Mutating a minibinder against a nitroreductase

The target was a nitroreductase from a Saprospiraceae bacterium.

Target sequence: MHPVSEIIRKRRAVFEGAFTGGEIPQAILNEILENANWAPTHKLTEPWRFILYSGEARQELSEIVGGAFKKFTPEDAFSEIKWRKIAQKPLQASATIVLLMQRDPKASLPEWEEEAAVACAIQNMWLTCAAYHIGAYWSSPGFLVNHGRELFDLPEGQSLLGLLYMGTVADDYWPTGERGDWQDKVVFRR

Starting binder: GLTRAQILRHVRIALDPDPSSPDSREDELDRKVGYYASLTDEELEAAANALLADQFGPDYSLEDAQ

Folding the sequences together gives this model.
Amino acid sequence: MHPVSEIIRKRRAVFEGAFTGGEIPQAILNEILENANWAPTHKLTEPWRFILYSGEARQELSEIVGGAFKKFTPEDAFSEIKWRKIAQKPLQASATIVLLMQRDPKASLPEWEEEAAVACAIQNMWLTCAAYHIGAYWSSPGFLVNHGRELFDLPEGQSLLGLLYMGTVADDYWPTGERGDWQDKVVFRR
Amino acid sequence: GLTRAQILRHVRIALDPDPSSPDSREDELDRKVGYYASLTDEELEAAANALLADQFGPDYSLEDAQ
Repeated sequence: MHPVSEIIRKRRAVFEGAFTGGEIPQAILNEILENANWAPTHKLTEPWRFILYSGEARQELSEIVGGAFKKFTPEDAFSEIKWRKIAQKPLQASATIVLLMQRDPKASLPEWEEEAAVACAIQNMWLTCAAYHIGAYWSSPGFLVNHGRELFDLPEGQSLLGLLYMGTVADDYWPTGERGDWQDKVVFRR
Repeated sequence: GLTRAQILRHVRIALDPDPSSPDSREDELDRKVGYYASLTDEELEAAANALLADQFGPDYSLEDAQ
């Protein structure tokens, strides 16, 4: 099996309950971000934008996400347990990337193409995390995504696609994944 | 006190890592909640309090979640 296949099949959502609180070296964070920039993009619009929260800035993100949950969650859907979980996530992570999409100002592409390009960039980051044994997962709850412009003071044409939480994990920990048979999803024309 | 159904709702919320994430699995969450649902009322309350204390600190309990 090709080495890239091993990394692709290793990639999993690894949630903050498994994070050990270690620091991710800046050189690795830089490589994660650089690999995002190698995602394919139609007409080279490169629509991905990122805000990295690490170190003491994680407290600021905790207040943003916890505050957003409290502000935008209907009273009948509110849960203190969920609020506490949400506010703790940035503090349990070693670093978190705010995942943004900047629409091309020429508006020459349908939005789905630029969203797909950002998703490819996110997948590149996730694969890089897996290669370094760094746990990561993409979170896109409505209380954040629907209010990203206000929460992060985004410029015109920019929107929030979620957060990538990243954390160190134990050396002997990695979750396994399952998939249905890929052959059921393929039609060959020969 | 809380009913069995109310405790299990708190447990489900505490166990749900993030329903918005790709790779999140409702079947895994159902299985974890199912373990708690198989416990007696006394065992369930003790296990739920242990879960909350593990996540939020030794002073946090079902009483605080109300």

Every structure and effect described here was computed, and none was confirmed by experiment.

Step 1. With His10→Ser and Asp23→Gln, the binder was predicted to engage the target far less strongly than the starting design. No reliable placement emerged. Binder His10 had rested against target Ile81, while Asp23, in a binder loop, had formed salt bridges with target Arg11, Arg12 and Arg179. Neutral glutamine cannot form those bridges and serine offers little packing surface, so either mutation could have been responsible.

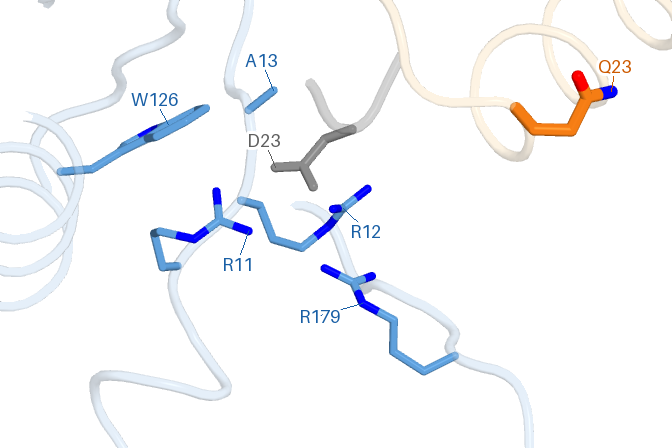
Asp23→Gln laid onto the earlier pose near target Arg11, Arg12 and Arg179, with the old side chain gray, the new one orange and the target blue. The close-ups each come from a single predicted structure, whose polar contacts are dashed; the text follows the consensus of the predictions, so the two can differ.

Step 2. For Asp16→Glu with Asp23→Glu, predicted binding was far worse, again without a dependable pose. Both loop residues kept their charge and grew by one carbon. Asp16 had hydrogen-bonded through its backbone to target Lys85, and its side chain may have helped shape the loop, but the two effects could not be separated. The starting sequence remained the working design.

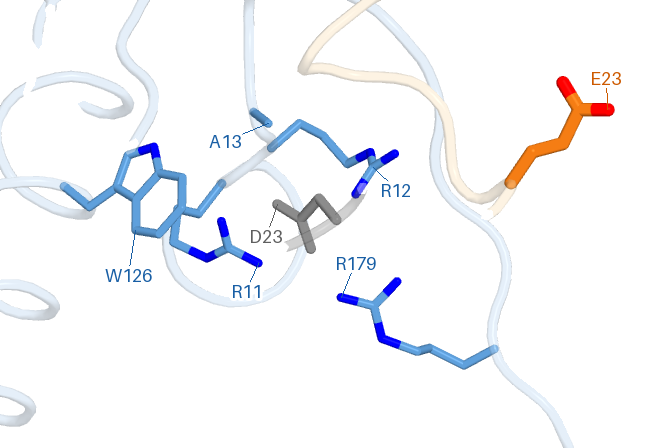
Asp23→Glu laid onto the earlier pose near target Arg11, Arg12 and Arg179.

Step 3. Taken as a pair, Ile13→Leu and Ser21→Phe appeared to disfavor predicted binding, and were dropped. The variant's position on the target was uncertain. Ile13, in the binder's first helix, had packed against target Ile81 and Lys82. Ser21 had sat against target Phe15 and hydrogen-bonded to the backbone of Trp138. A ring may have crowded that spot, though the leucine could also have contributed.

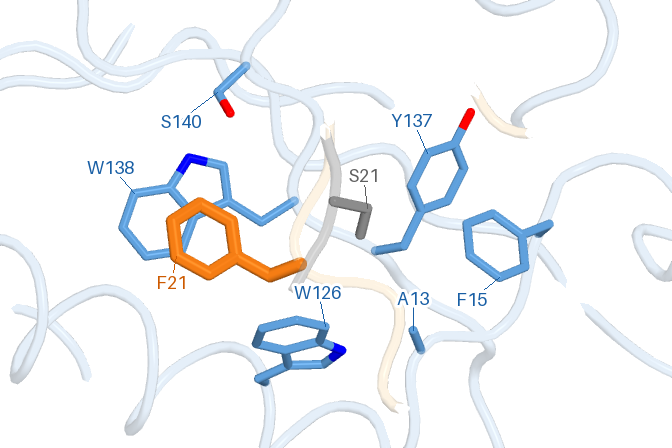
Ser21→Phe beside target Phe15, Tyr137 and Trp138.

Step 4. Next came Ser21→Ala, which gave a tighter predicted binder and became the working design. Alanine gave up the hydrogen bond to target Trp138, but kept the contact with Phe15 and added one with Tyr137. Binder Ser20 also lost a backbone hydrogen bond to target Ser140. A small nonpolar group probably suited these aromatic neighbors better than a hydroxyl did.

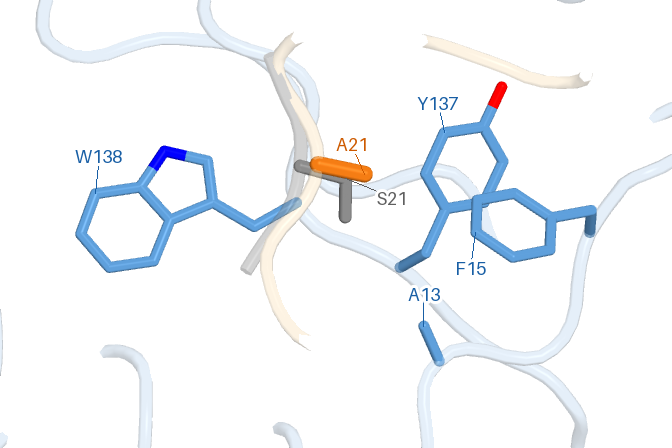
Ser21→Ala with target Phe15, Tyr137 and Trp138.

Step 5. With Phe56→Tyr in the binder's third helix, the target was expected to be held far more weakly, so phenylalanine stayed. Both rings lay against target Ile81, Arg84, Lys85 and Gln88, although binder Asp16 lost its backbone hydrogen bond to Lys85. The added hydroxyl may have fitted poorly, but the contacts hardly explained so large a drop.

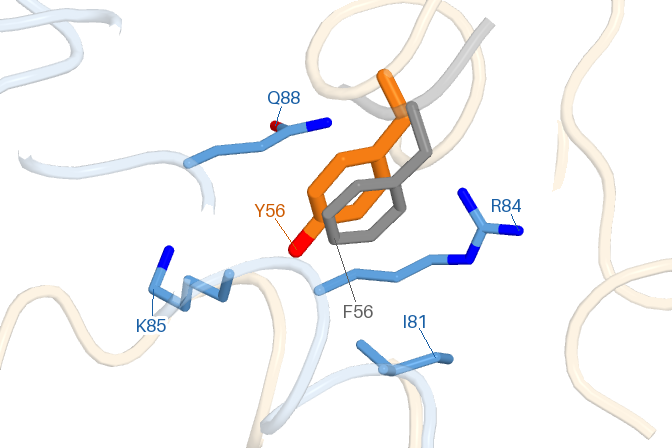
Phe56→Tyr against target Ile81, Arg84, Lys85 and Gln88.

Step 6. Under Pro22→Met, modelled engagement intensified, and the mutation was kept. Like proline, methionine packed against target Trp126 and Trp138, but it also made a backbone-to-backbone hydrogen bond with Trp138. Proline has no amide hydrogen to donate, so replacing it plausibly let the loop pair with this target strand. Nearby, binder Ser20 gained hydrogen bonds to target Ser139 and Ser140.

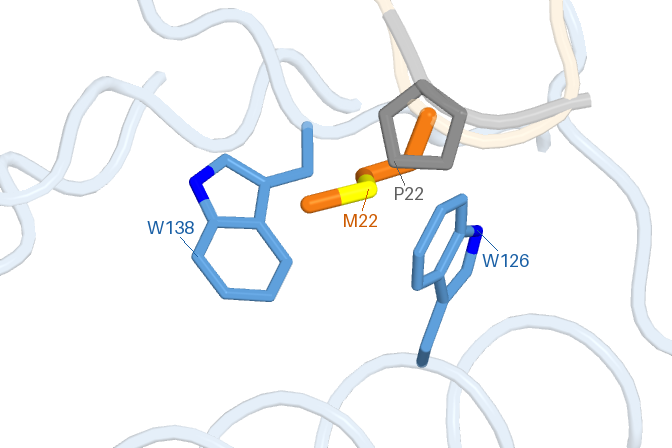
Pro22→Met with target Trp126 and Trp138.

Step 7. The Ile13→Glu variant was predicted to engage the target less strongly than the working design, and was set aside. Glutamate still touched target Ile81 and Lys82 and even added a hydrogen bond to Ser79. That bond presumably did not repay the cost of putting a charge where a hydrophobic side chain had met Ile81.

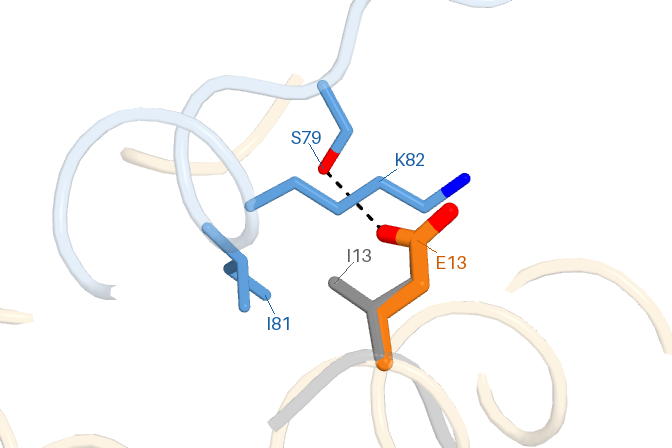
Ile13→Glu near target Ser79, Ile81 and Lys82.

Step 8. For Ala14→Gln, one position along the same helix, computed binding was far worse, and alanine was retained. The backbone hydrogen bond to target Lys85 survived. Elsewhere, despite small gains in the loop, binder Met22 lost contact with target Trp126, and binder Phe56 with Ile81. The larger side chain may have shifted how the binder sat.

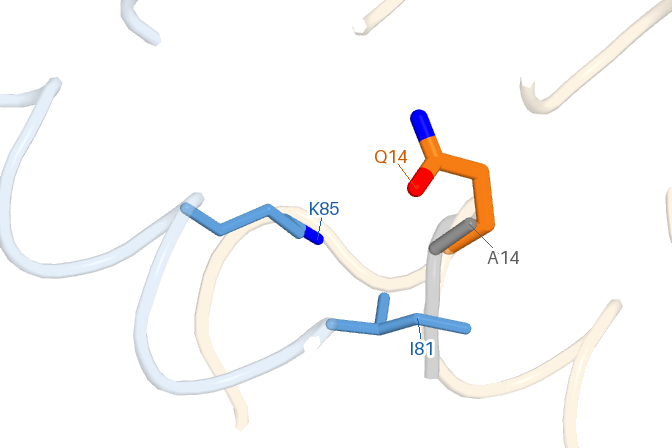
Ala14→Gln near target Ile81 and Lys85.

Step 9. Together, Asp23→Glu and Gln55→Leu appeared to favor predicted binding, and both entered the working design. Glu23 preserved the salt bridges to target Arg11, Arg12 and Arg179 and the hydrogen bond to the backbone of Ala13. In the third helix, Gln55 had only grazed target Lys85 and Gln88, and leucine just brushed Gln88. The loop also resettled: binder Ser20 traded its earlier hydrogen bonds for a backbone pairing with target Ser140, and binder Arg25 reached target Phe15. Neither mutation could claim the gain alone. Still, glutamate was evidently acceptable at 23, suggesting that Asp16→Glu or the earlier loop sequence lay behind step 2.

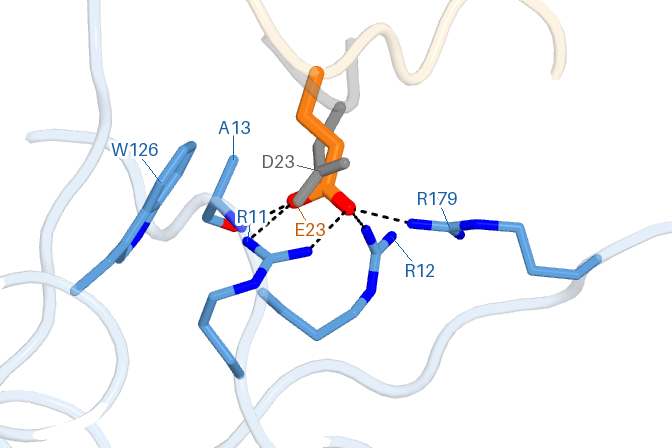
Asp23→Glu among target Arg11, Arg12, Ala13 and Arg179.

Step 10. Then came Met22→Phe, which yielded a tighter binder in the prediction and was carried forward. By now methionine lay against target Trp138 and Ser140. Phenylalanine left Ser140 and restored contact with Trp126, while keeping both the packing and the backbone bond with Trp138. An aromatic ring likely matched the tryptophans better. Binder Arg25 also lost its contact with target Phe15 and its closeness to the like-charged Arg12, and the latter may have helped.

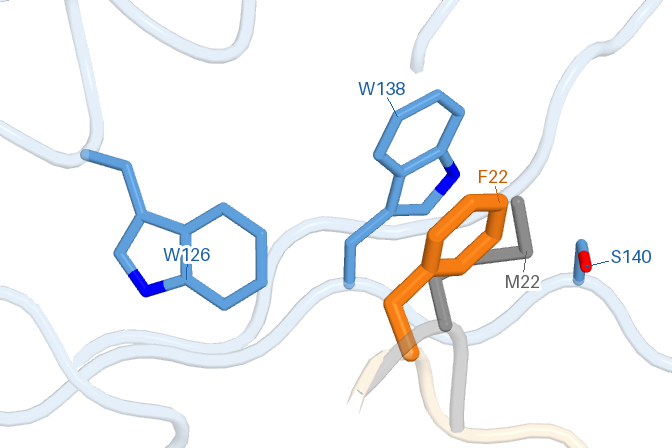
Met22→Phe with target Trp126, Trp138 and Ser140.

Step 11. With Leu55→Lys, the expected hold on the target was far weaker, so leucine stayed. Either residue made only glancing contact with target Gln88, leaving the result unexplained by contacts. One possibility was that a positive charge was unwelcome near the target helix carrying Arg84 and Lys85.

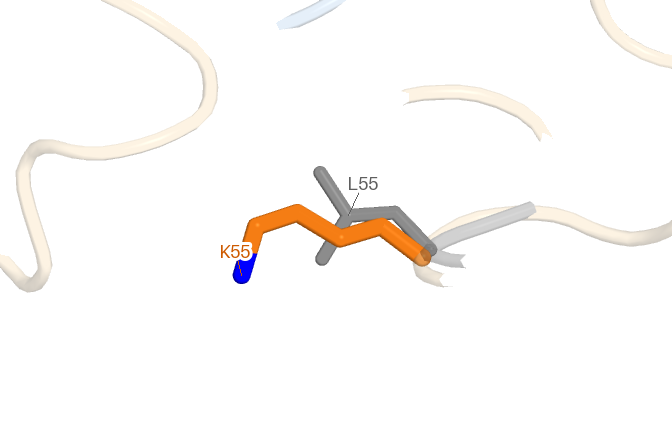
Leu55→Lys, with no target residue close enough to be drawn.

Step 12. On introducing Glu23→Arg, predicted engagement waned sharply, and the mutation was discarded. The salt bridges to target Arg11, Arg12 and Arg179 disappeared, along with the hydrogen bond to Ala13, and the new arginine touched only target Phe15. The cluster of positive charges that had welcomed an acid most likely repelled it.

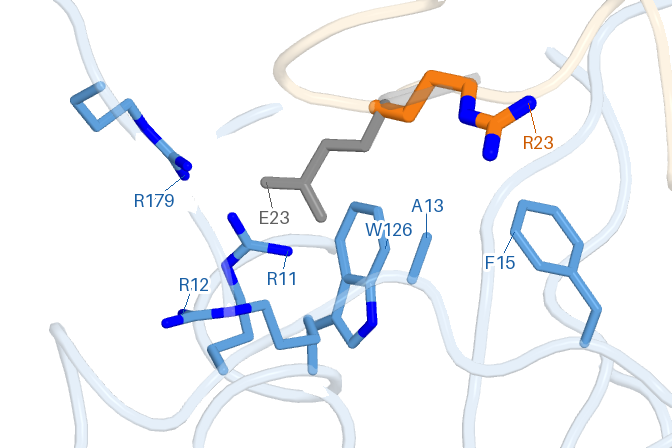
Glu23→Arg near target Arg11, Arg12, Phe15 and Arg179.

Step 13. The variant carrying Phe22→Asp and Ala65→Glu was predicted to engage far less strongly than the working design, could not be placed with confidence, and was dropped. Binder Phe22 had met target Trp126 and Trp138, and Ala65, near the binder's end, had touched target Ile81. Each mutation put a charge at a nonpolar contact, so either or both could have done the damage.

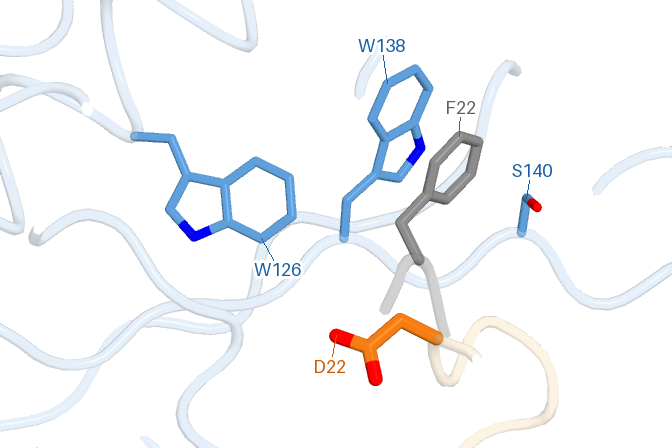
Phe22→Asp laid onto the earlier pose near target Trp126, Trp138 and Ser140.

Step 14. For Phe56→Asn, modelled binding was far worse, and the working design stood. The ring had spanned target Ile81, Arg84, Lys85 and Gln88, whereas asparagine scarcely reached Arg84. New packing by the binder's loop did not compensate. Alongside step 5, this suggested that the site needed a side chain that was both large and nonpolar.

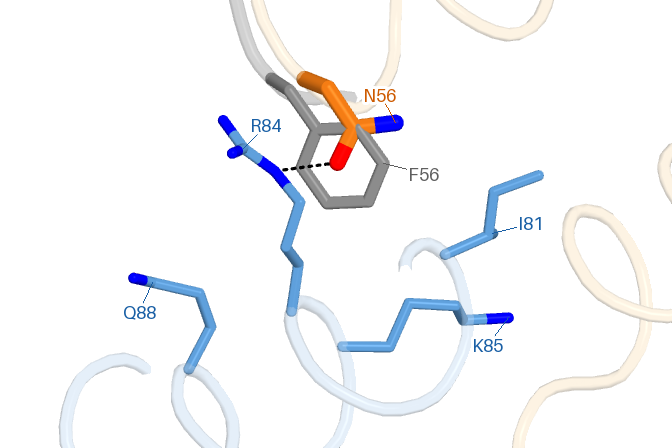
Phe56→Asn near target Ile81, Arg84, Lys85 and Gln88.

Step 15. Taken on its own, Phe22→Tyr appeared roughly neutral for predicted binding, so phenylalanine was retained. Tyrosine kept the packing with target Trp126 and Trp138 and the backbone bond to Trp138, though binder Asp18 lost a hydrogen bond to target Tyr137. Unlike position 56, this site seemed to tolerate a hydroxyl on the ring.

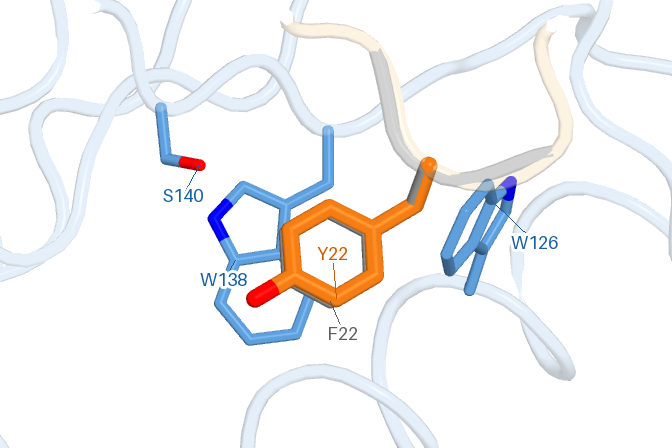
Phe22→Tyr with target Trp126, Trp138 and Ser140.

The best design was the one reached in step 10, carrying Ser21→Ala, Pro22→Phe, Asp23→Glu and Gln55→Leu. It had a confidently modelled interface and was predicted to bind far better than the starting design.

Final binder: GLTRAQILRHVRIALDPDPSAFESREDELDRKVGYYASLTDEELEAAANALLADLFGPDYSLEDAQ

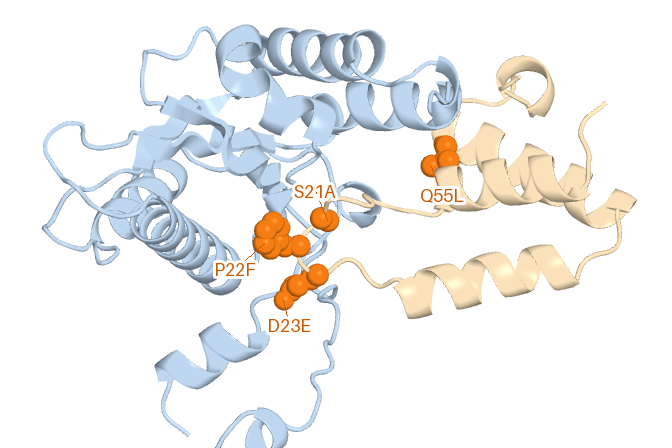
The final complex, with the target pale blue, the binder pale orange and the side chains that differ from the start as orange spheres.

For this target, the predictions favored a binder loop with a small nonpolar residue at 21 against target Phe15 and Tyr137, and an aromatic residue at 22 against Trp126 and Trp138, its backbone free to pair with Trp138. They favored an acid at 23 facing target Arg11, Arg12 and Arg179. Binder Asp18, never mutated, supplied another salt bridge, to target Lys89.

Around target Ile81 and Lys85, the predictions favored nonpolar residues on the binder's helices: isoleucine at 13, alanine at 14 and phenylalanine at 56, with leucine preferred over lysine at 55. They argued against a positive charge at 23 or 55, glutamate at 13, glutamine at 14, and tyrosine or asparagine at 56. Bulk at 21, an acid at 22 or 65, serine at 10, leucine at 13, glutamate at 16 and glutamine at 23 remained only suspects, since each was tried solely alongside another mutation.